# Fitting a nanobody to a DUF1878 protein

The nanobody covers a patch of helices and a connecting loop, where aromatic and aliphatic side chains lie among amides and acids. This surface belongs to the target, a DUF1878 domain-containing protein from an unclassified Exiguobacterium.

Target sequence: MQKELELLKYQITLLKQMVNIDEMPFNDFLIDHDISKEQHKWIIDVMKILNYRFSYVKDSTDDYYNSVTDQFLEDYQFTGIDFNQFFEIKLPTFKEFDAVISKNLPADMENLYILTVMKNQKMFKELCTHLIDDSKN

Starting nanobody: QVQLVESGGGLVQPRGSLRLSCAASGFISDFKFISWYRQAPGKEREMVSTIFIKSGSTNYSDSVKGRFTISRDNAKNTVYLHMNSLKPEDTAVYYCNAFSFGENPWGQGTQVTVSS

Folding the sequences together gives this model.
Amino acid sequence: MQKELELLKYQITLLKQMVNIDEMPFNDFLIDHDISKEQHKWIIDVMKILNYRFSYVKDSTDDYYNSVTDQFLEDYQFTGIDFNQFFEIKLPTFKEFDAVISKNLPADMENLYILTVMKNQKMFKELCTHLIDDSKN
Amino acid sequence: QVQLVESGGGLVQPRGSLRLSCAASGFISDFKFISWYRQAPGKEREMVSTIFIKSGSTNYSDSVKGRFTISRDNAKNTVYLHMNSLKPEDTAVYYCNAFSFGENPWGQGTQVTVSS
Repeated sequence: MQKELELLKYQITLLKQMVNIDEMPFNDFLIDHDISKEQHKWIIDVMKILNYRFSYVKDSTDDYYNSVTDQFLEDYQFTGIDFNQFFEIKLPTFKEFDAVISKNLPADMENLYILTVMKNQKMFKELCTHLIDDSKN
Repeated sequence: QVQLVESGGGLVQPRGSLRLSCAASGFISDFKFISWYRQAPGKEREMVSTIFIKSGSTNYSDSVKGRFTISRDNAKNTVYLHMNSLKPEDTAVYYCNAFSFGENPWGQGTQVTVSS
């Protein structure tokens, strides 16, 4: 078990040397910070909610958003998030992002860096730009 | 729109208890979750406790965990907040909120004062 794990870590290091990491900074972040599959899904699921709110979908009774928020509750209702505030269709802030994302990430994580690497990998680009700019207020 | 009416607030001594009620004019089963909030003078409104209607699961803020209990009575369309071991810092107006898409009513609030 321990020897098998060390072999896998070495093989991952070799694979990282074979790819252009500069084009995949979010994936590099996930590897470098030992982000679990569950933490990766958490980051994506939070960003999906915030991106929907950022886009200002006009019909708040949209079945898609209702379905996405139902799935979010099913997965994360025990996190202690203020869901009334989190699901409100309103322009998201960096302070809100930082508080929410931290619920399931290590306490010493620099959450602004998550936005930077996602933006540089063209994931949620407009949302990330907005949140990075809002962090300077 | 469903209306929410809070009751049960009052003046209480430290370490005392109160039970707040949130009576709905419609079915609480139509909501995703129902929460208690509180707002002390000069402070932002904060979430205290939430009950998720479908699962029956409950959440609490760290400041009230172990002292407050949220519960419901579906037949009466009422949610309760049982408050024990009250402290002066629990002094606030307590609000009830119910959430669904298309309907997100707030109650008018009930004052809780814990004497110092």

The structures are computed rather than measured, so read every effect on binding as a prediction. Numbering runs sequentially along each chain and follows no antibody scheme. Residues belong to the binder unless marked as the target's. Each mutant is made from, and compared with, the incumbent, meaning the best design so far.

## F99E

Q: True or false: the F99E mutant would outperform the starting design in binding the target.

A: False, it is predicted to underperform badly. F99, in CDR3, rests against target N84 and F87. With glutamate there, no reliable binding pose emerges. Placing a negative charge beside the target's phenyl ring may be costly.

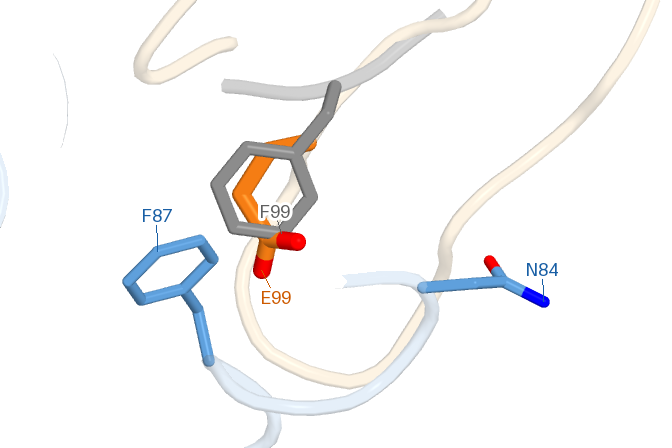
F99E beside target N84 and F87, with the old side chain gray, the new one orange and target residues blue. The close-ups each come from a single predicted structure, whose polar contacts are dashed; a bond that most other predictions lack is treated as absent in the text.

## F99L

Q: Had the binder carried F99L, would it hold the target more firmly?

A: No, far less firmly, by prediction. Leucine keeps the position hydrophobic but removes the flat ring that meets target N84 and F87, and the mutant cannot be placed with confidence. Hydrophobicity alone seems insufficient here.

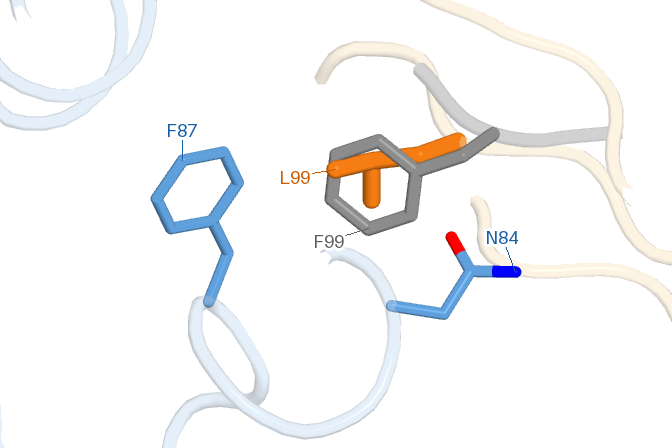
F99L with target N84 and F87.

## F99R

Q: Briefly: F99R and binding?

A: It severely impairs predicted binding. A long, positive side chain replaces the ring against target N84 and F87, and the pose becomes uncertain. Taken with glutamate, this suggests that the site suits neither charge.

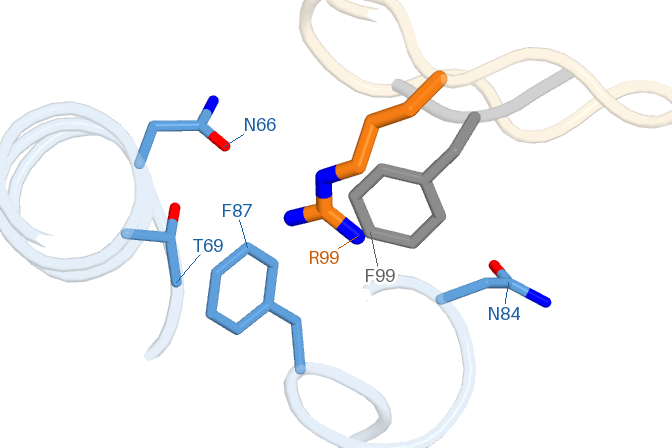
F99R among target N66, T69, N84 and F87.

## F52S/S57A/F99L

Q: How would F52S/S57A/F99L change the interaction with the target?

A: It is expected to weaken it greatly. In the incumbent's CDR2, F52 lies against target L73, Q77 and F83, while S57 hydrogen-bonds to target Q77 and touches target F78. The mutant strips away that ring and that hydroxyl, and finds no convincing pose. F99L is already damaging alone, so the cost of the CDR2 substitutions is unknown.

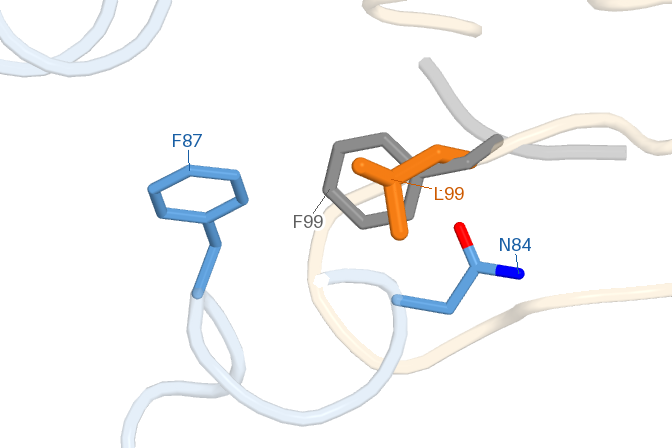
The F99L substitution of this mutant, beside target N84 and F87.

## K32R

Q: How is the thermodynamic favorability of binding affected by K32R?

A: It is computed to fall sharply. K32, in CDR1, forms a salt bridge with target D70, hydrogen-bonds to target N66 and leans on target L73. Arginine keeps the charge, yet yields no trustworthy pose. Its broad guanidinium group may fit poorly where lysine's compact tip sits.

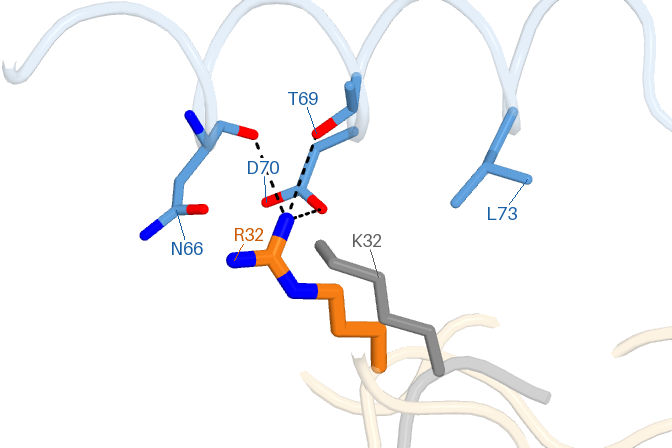
K32R with target N66, T69, D70 and L73.

## F33D/N59I

Q: Is F33D/N59I expected to enhance or reduce affinity?

A: It is expected to reduce it greatly. F33, in CDR1, nestles among target L73, F83, N84 and F87, and N59, in CDR2, hydrogen-bonds to the backbone of target Q77. Aspartate brings charge to a largely nonpolar patch, while isoleucine's side chain cannot form a hydrogen bond. Either could explain why no dependable pose appears.

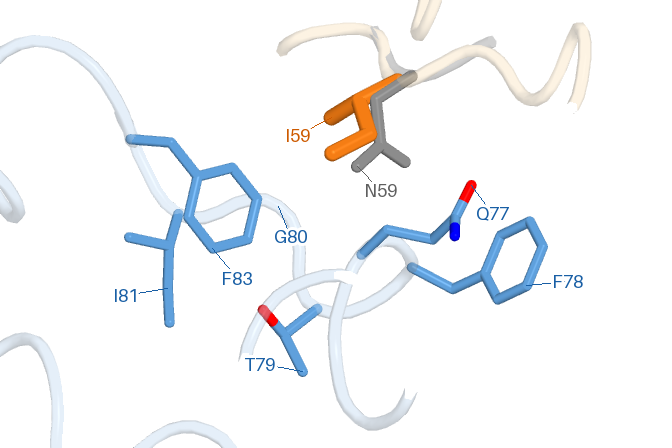
N59I near target Q77, F78, G80 and F83, with the mutant laid onto the earlier design's pose.

## N59I/N97L/N104T

Q: True or false: N59I/N97L/N104T is expected to bind better than the incumbent.

A: False, it is predicted to bind worse. N59 gives up the amide that bonds to the backbone of target Q77. In CDR3, the mutant replaces N97, which only grazes target N84, and N104, which hydrogen-bonds to it. Lost polar contacts are a plausible cause, but the new pose is uncertain and no single substitution can be blamed. The starting design remains the incumbent.

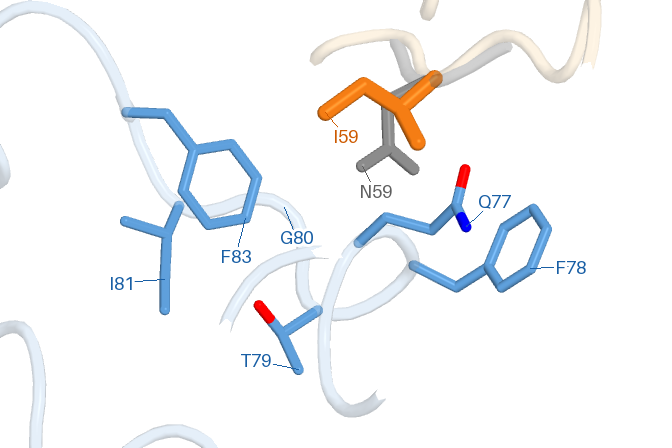
The N59I substitution beside target Q77 through I81 and F83.

## D30E/F101V/G102K

Q: With D30E/F101V/G102K, would the binder grip the target more firmly?

A: Yes, more firmly, as modeled. In CDR3, F101 touches target Y65, N66 and T69, and the smaller valine keeps the first two. Position 30, in CDR1, has no lasting contact before or after. G102 brushes target T61, whereas K102 has no regular partner. These contacts do not explain the gain, and no substitution earns the credit alone. All three carry forward in the new incumbent.

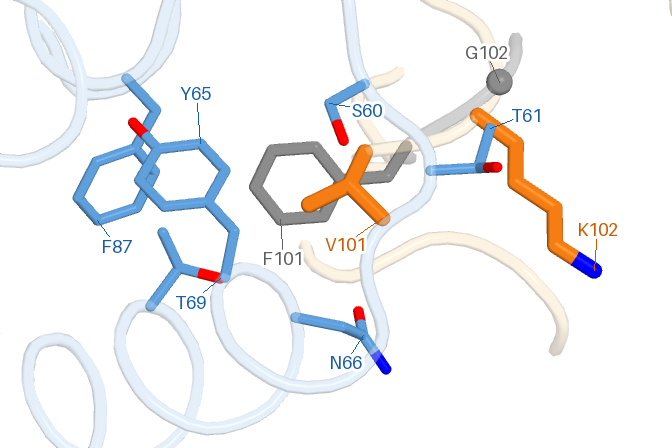
F101V and G102K with target T61, Y65, N66 and T69.

## F52L/V101F

Q: Briefly: F52L/V101F and binding?

A: It impairs predicted binding. L52 keeps target L73 but loses the ring's contacts with target Q77 and F83, while the restored F101 regains target T69. Nearby, S55 and N59 lose their hydrogen bonds to target Q77. S57 now leans on that glutamine, and N59 turns to target G80, touching it and bonding to its backbone. The disturbance in CDR2 may outweigh the added CDR3 contact.

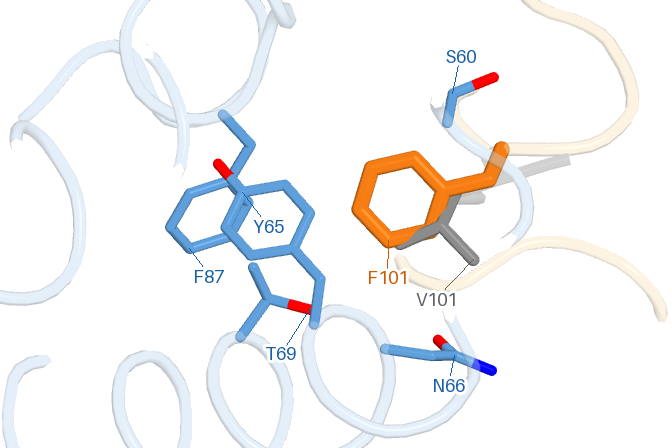
The V101F substitution among target S60, Y65, N66, T69 and F87.

## F33T/V101I

Q: How would F33T/V101I alter the interaction?

A: It would weaken it greatly, according to the prediction. T33 retains target L73 but lets go of target F83, N84 and F87, and I101 keeps target Y65 but loses target N66.

The binder also shifts. K32 loses its hydrogen bond to target N66, and framework Y37 leaves target D82. New contacts join M47 to target F78, T50 to target Q77 and F52 to target E74, without making up the loss. Removing the central F33 ring is a likely cause, though V101I may contribute.

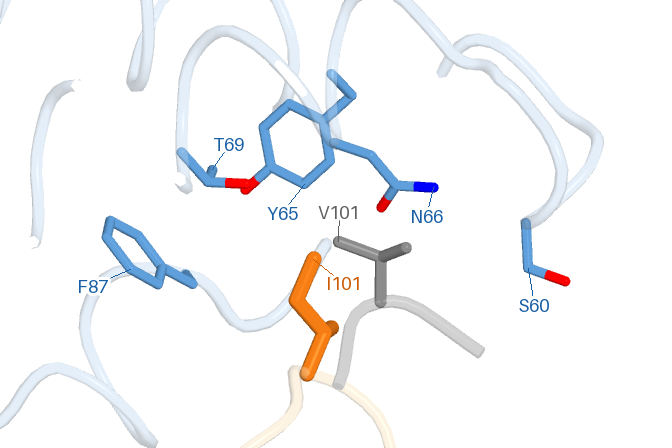
The V101I substitution among target S60, Y65, N66, T69 and F87.

## F52L

Q: What does F52L alone do to the thermodynamic favorability of binding?

A: Computed favorability drops steeply. Phenylalanine spans target L73, Q77 and F83, whereas leucine here reaches only the glutamine, so the ring's breadth seems to matter. The loss is milder in F52L/V101F, which suggests that valine at 101 is not superior to phenylalanine in every background.

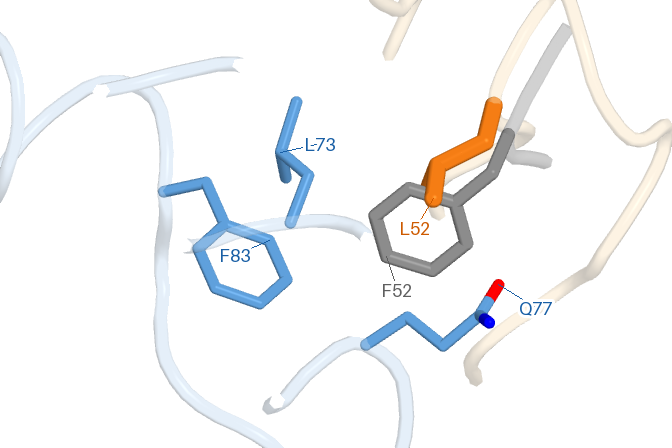
F52L with target L73, Q77 and F83.

## F99N

Q: Is F99N expected to be affinity-enhancing or affinity-reducing?

A: It is expected to be enhancing. In the incumbent, F99 rests only on target F87. Asparagine trades that contact for a hydrogen bond to target N84, which also gains bonds from the binder's Y37 and N97. V101 picks up target T69.

A small, neutral amide can both donate and accept hydrogen bonds, and may help this network form. Glutamate, leucine and arginine enter a different background, the starting design, so the comparison with them is imperfect. N99 joins the incumbent.

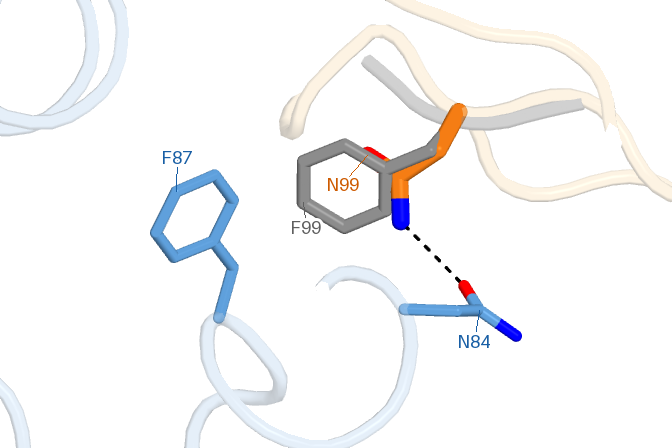
F99N beside target N84 and F87.

## F52N

Q: True or false: the F52N mutant would outperform the incumbent.

A: False, its predicted binding falls far short. The ring against target L73, Q77 and F83 gives way to a short polar group, and no credible pose is found. As with leucine, the replacement probably covers too little of this mostly nonpolar surface.

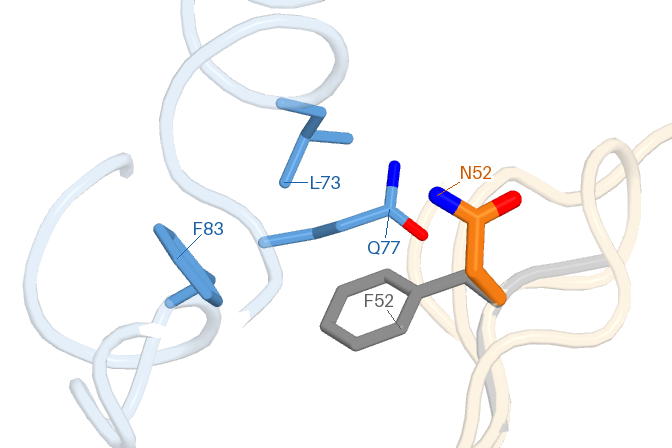
F52N near target L73, Q77 and F83, with the mutant laid onto the earlier design's pose.

## S57N

Q: Had S57N been introduced, would the binder hold on more firmly?

A: No, it is modeled to hold less firmly. In the incumbent, S57 hydrogen-bonds to target Q77. Asparagine keeps that bond and adds contact with target F78, so the contacts leave the loss unexplained.

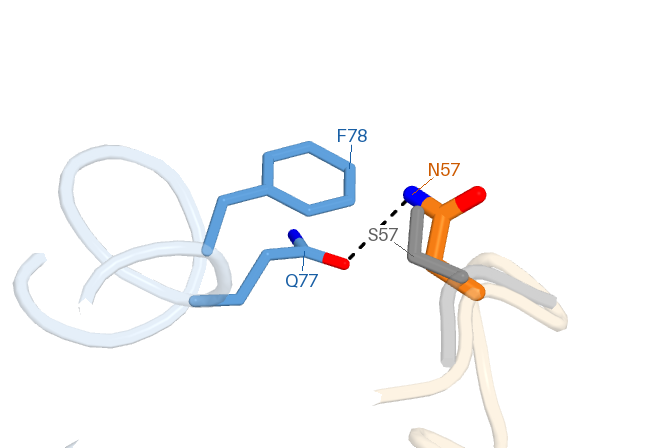
S57N with target Q77 and F78.

## V101L

Q: Briefly: V101L and binding?

A: Essentially no effect is predicted. Valine now touches target Y65 and T69. Leucine keeps both, adds target N66 and F87, and makes a backbone hydrogen bond to target S60. Meanwhile, Y37 loses its bond to target N84, which may offset those additions. The incumbent keeps V101.

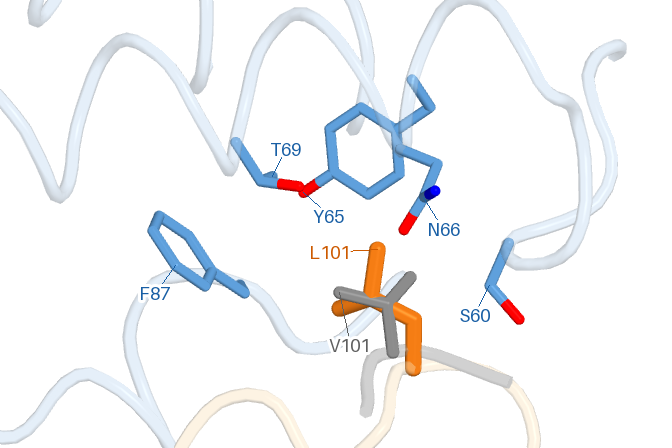
V101L among target S60, Y65, N66, T69 and F87.

## S57M/N99Y

Q: How would S57M/N99Y change the interaction with the target?

A: It is predicted to strengthen it. M57 exchanges serine's hydrogen bond for packing against target Q77 and F78, a role suited to its long, flexible, nonpolar side chain. Y99 gives up the bond to target N84 and returns a ring to target F87.

Elsewhere, K54 in CDR2 gains a salt bridge with target D70, Y37 and N97 lose their bonds to target N84, and V101 loses target T69. The new packing and charge pair may outweigh these losses, but neither substitution can be credited alone. Both are kept.

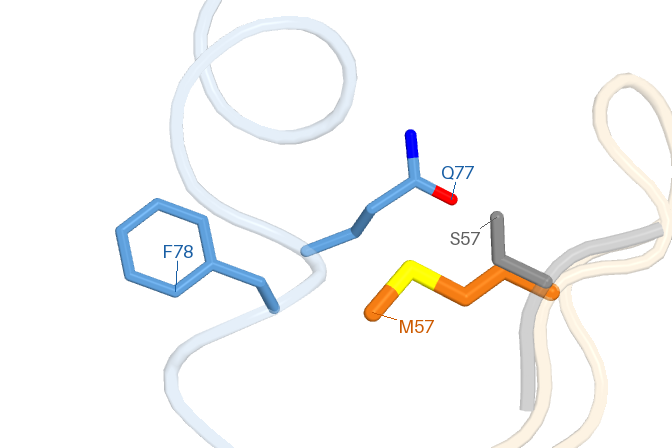
The S57M substitution with target Q77 and F78.

## The resulting design: D30E/S57M/F99Y/F101V/G102K

This last incumbent is the best design overall. It is predicted to bind far better than the starting nanobody, with moderate confidence in the modeled interface.

Final sequence: QVQLVESGGGLVQPRGSLRLSCAASGFISEFKFISWYRQAPGKEREMVSTIFIKSGMTNYSDSVKGRFTISRDNAKNTVYLHMNSLKPEDTAVYYCNAYSVKENPWGQGTQVTVSS

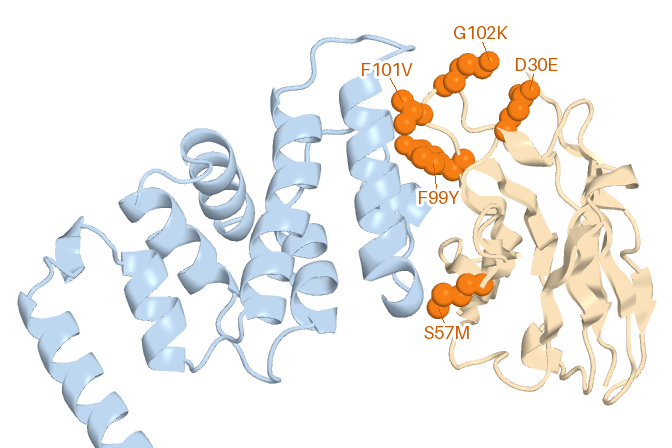
The whole final complex, with the target pale blue, the binder pale orange and the side chains that differ from the start as orange spheres.

## What this target wants from a binder

The predictions favor phenylalanine at binder positions 33 and 52, together covering target L73, F83 and F87. Every mutant that replaces either ring fares worse, although only position 52 is tested alone. Beside this core, they favor lysine at 32, pairing with target D70 and bonding to target N66.

The best design also has a polar rim: Y37 bonds to target D82, K54 pairs with target D70, S55 and N59 bond to target Q77, and N104 bonds to target N84. The individual worth of these contacts is untested.

Other positions allow more choice. Position 99 accepts either an aromatic ring against target F87 or an asparagine bonding to target N84, with the best prediction coming from tyrosine alongside methionine at 57. At 101, valine and leucine serve about equally.

The predictions argue against smaller residues at 33 or 52, arginine at 32, asparagine at 57 and, at least in the starting background, leucine or a charged residue at 99. They also caution against assuming that a chemically similar side chain is safe, or that extra contacts always improve predicted binding.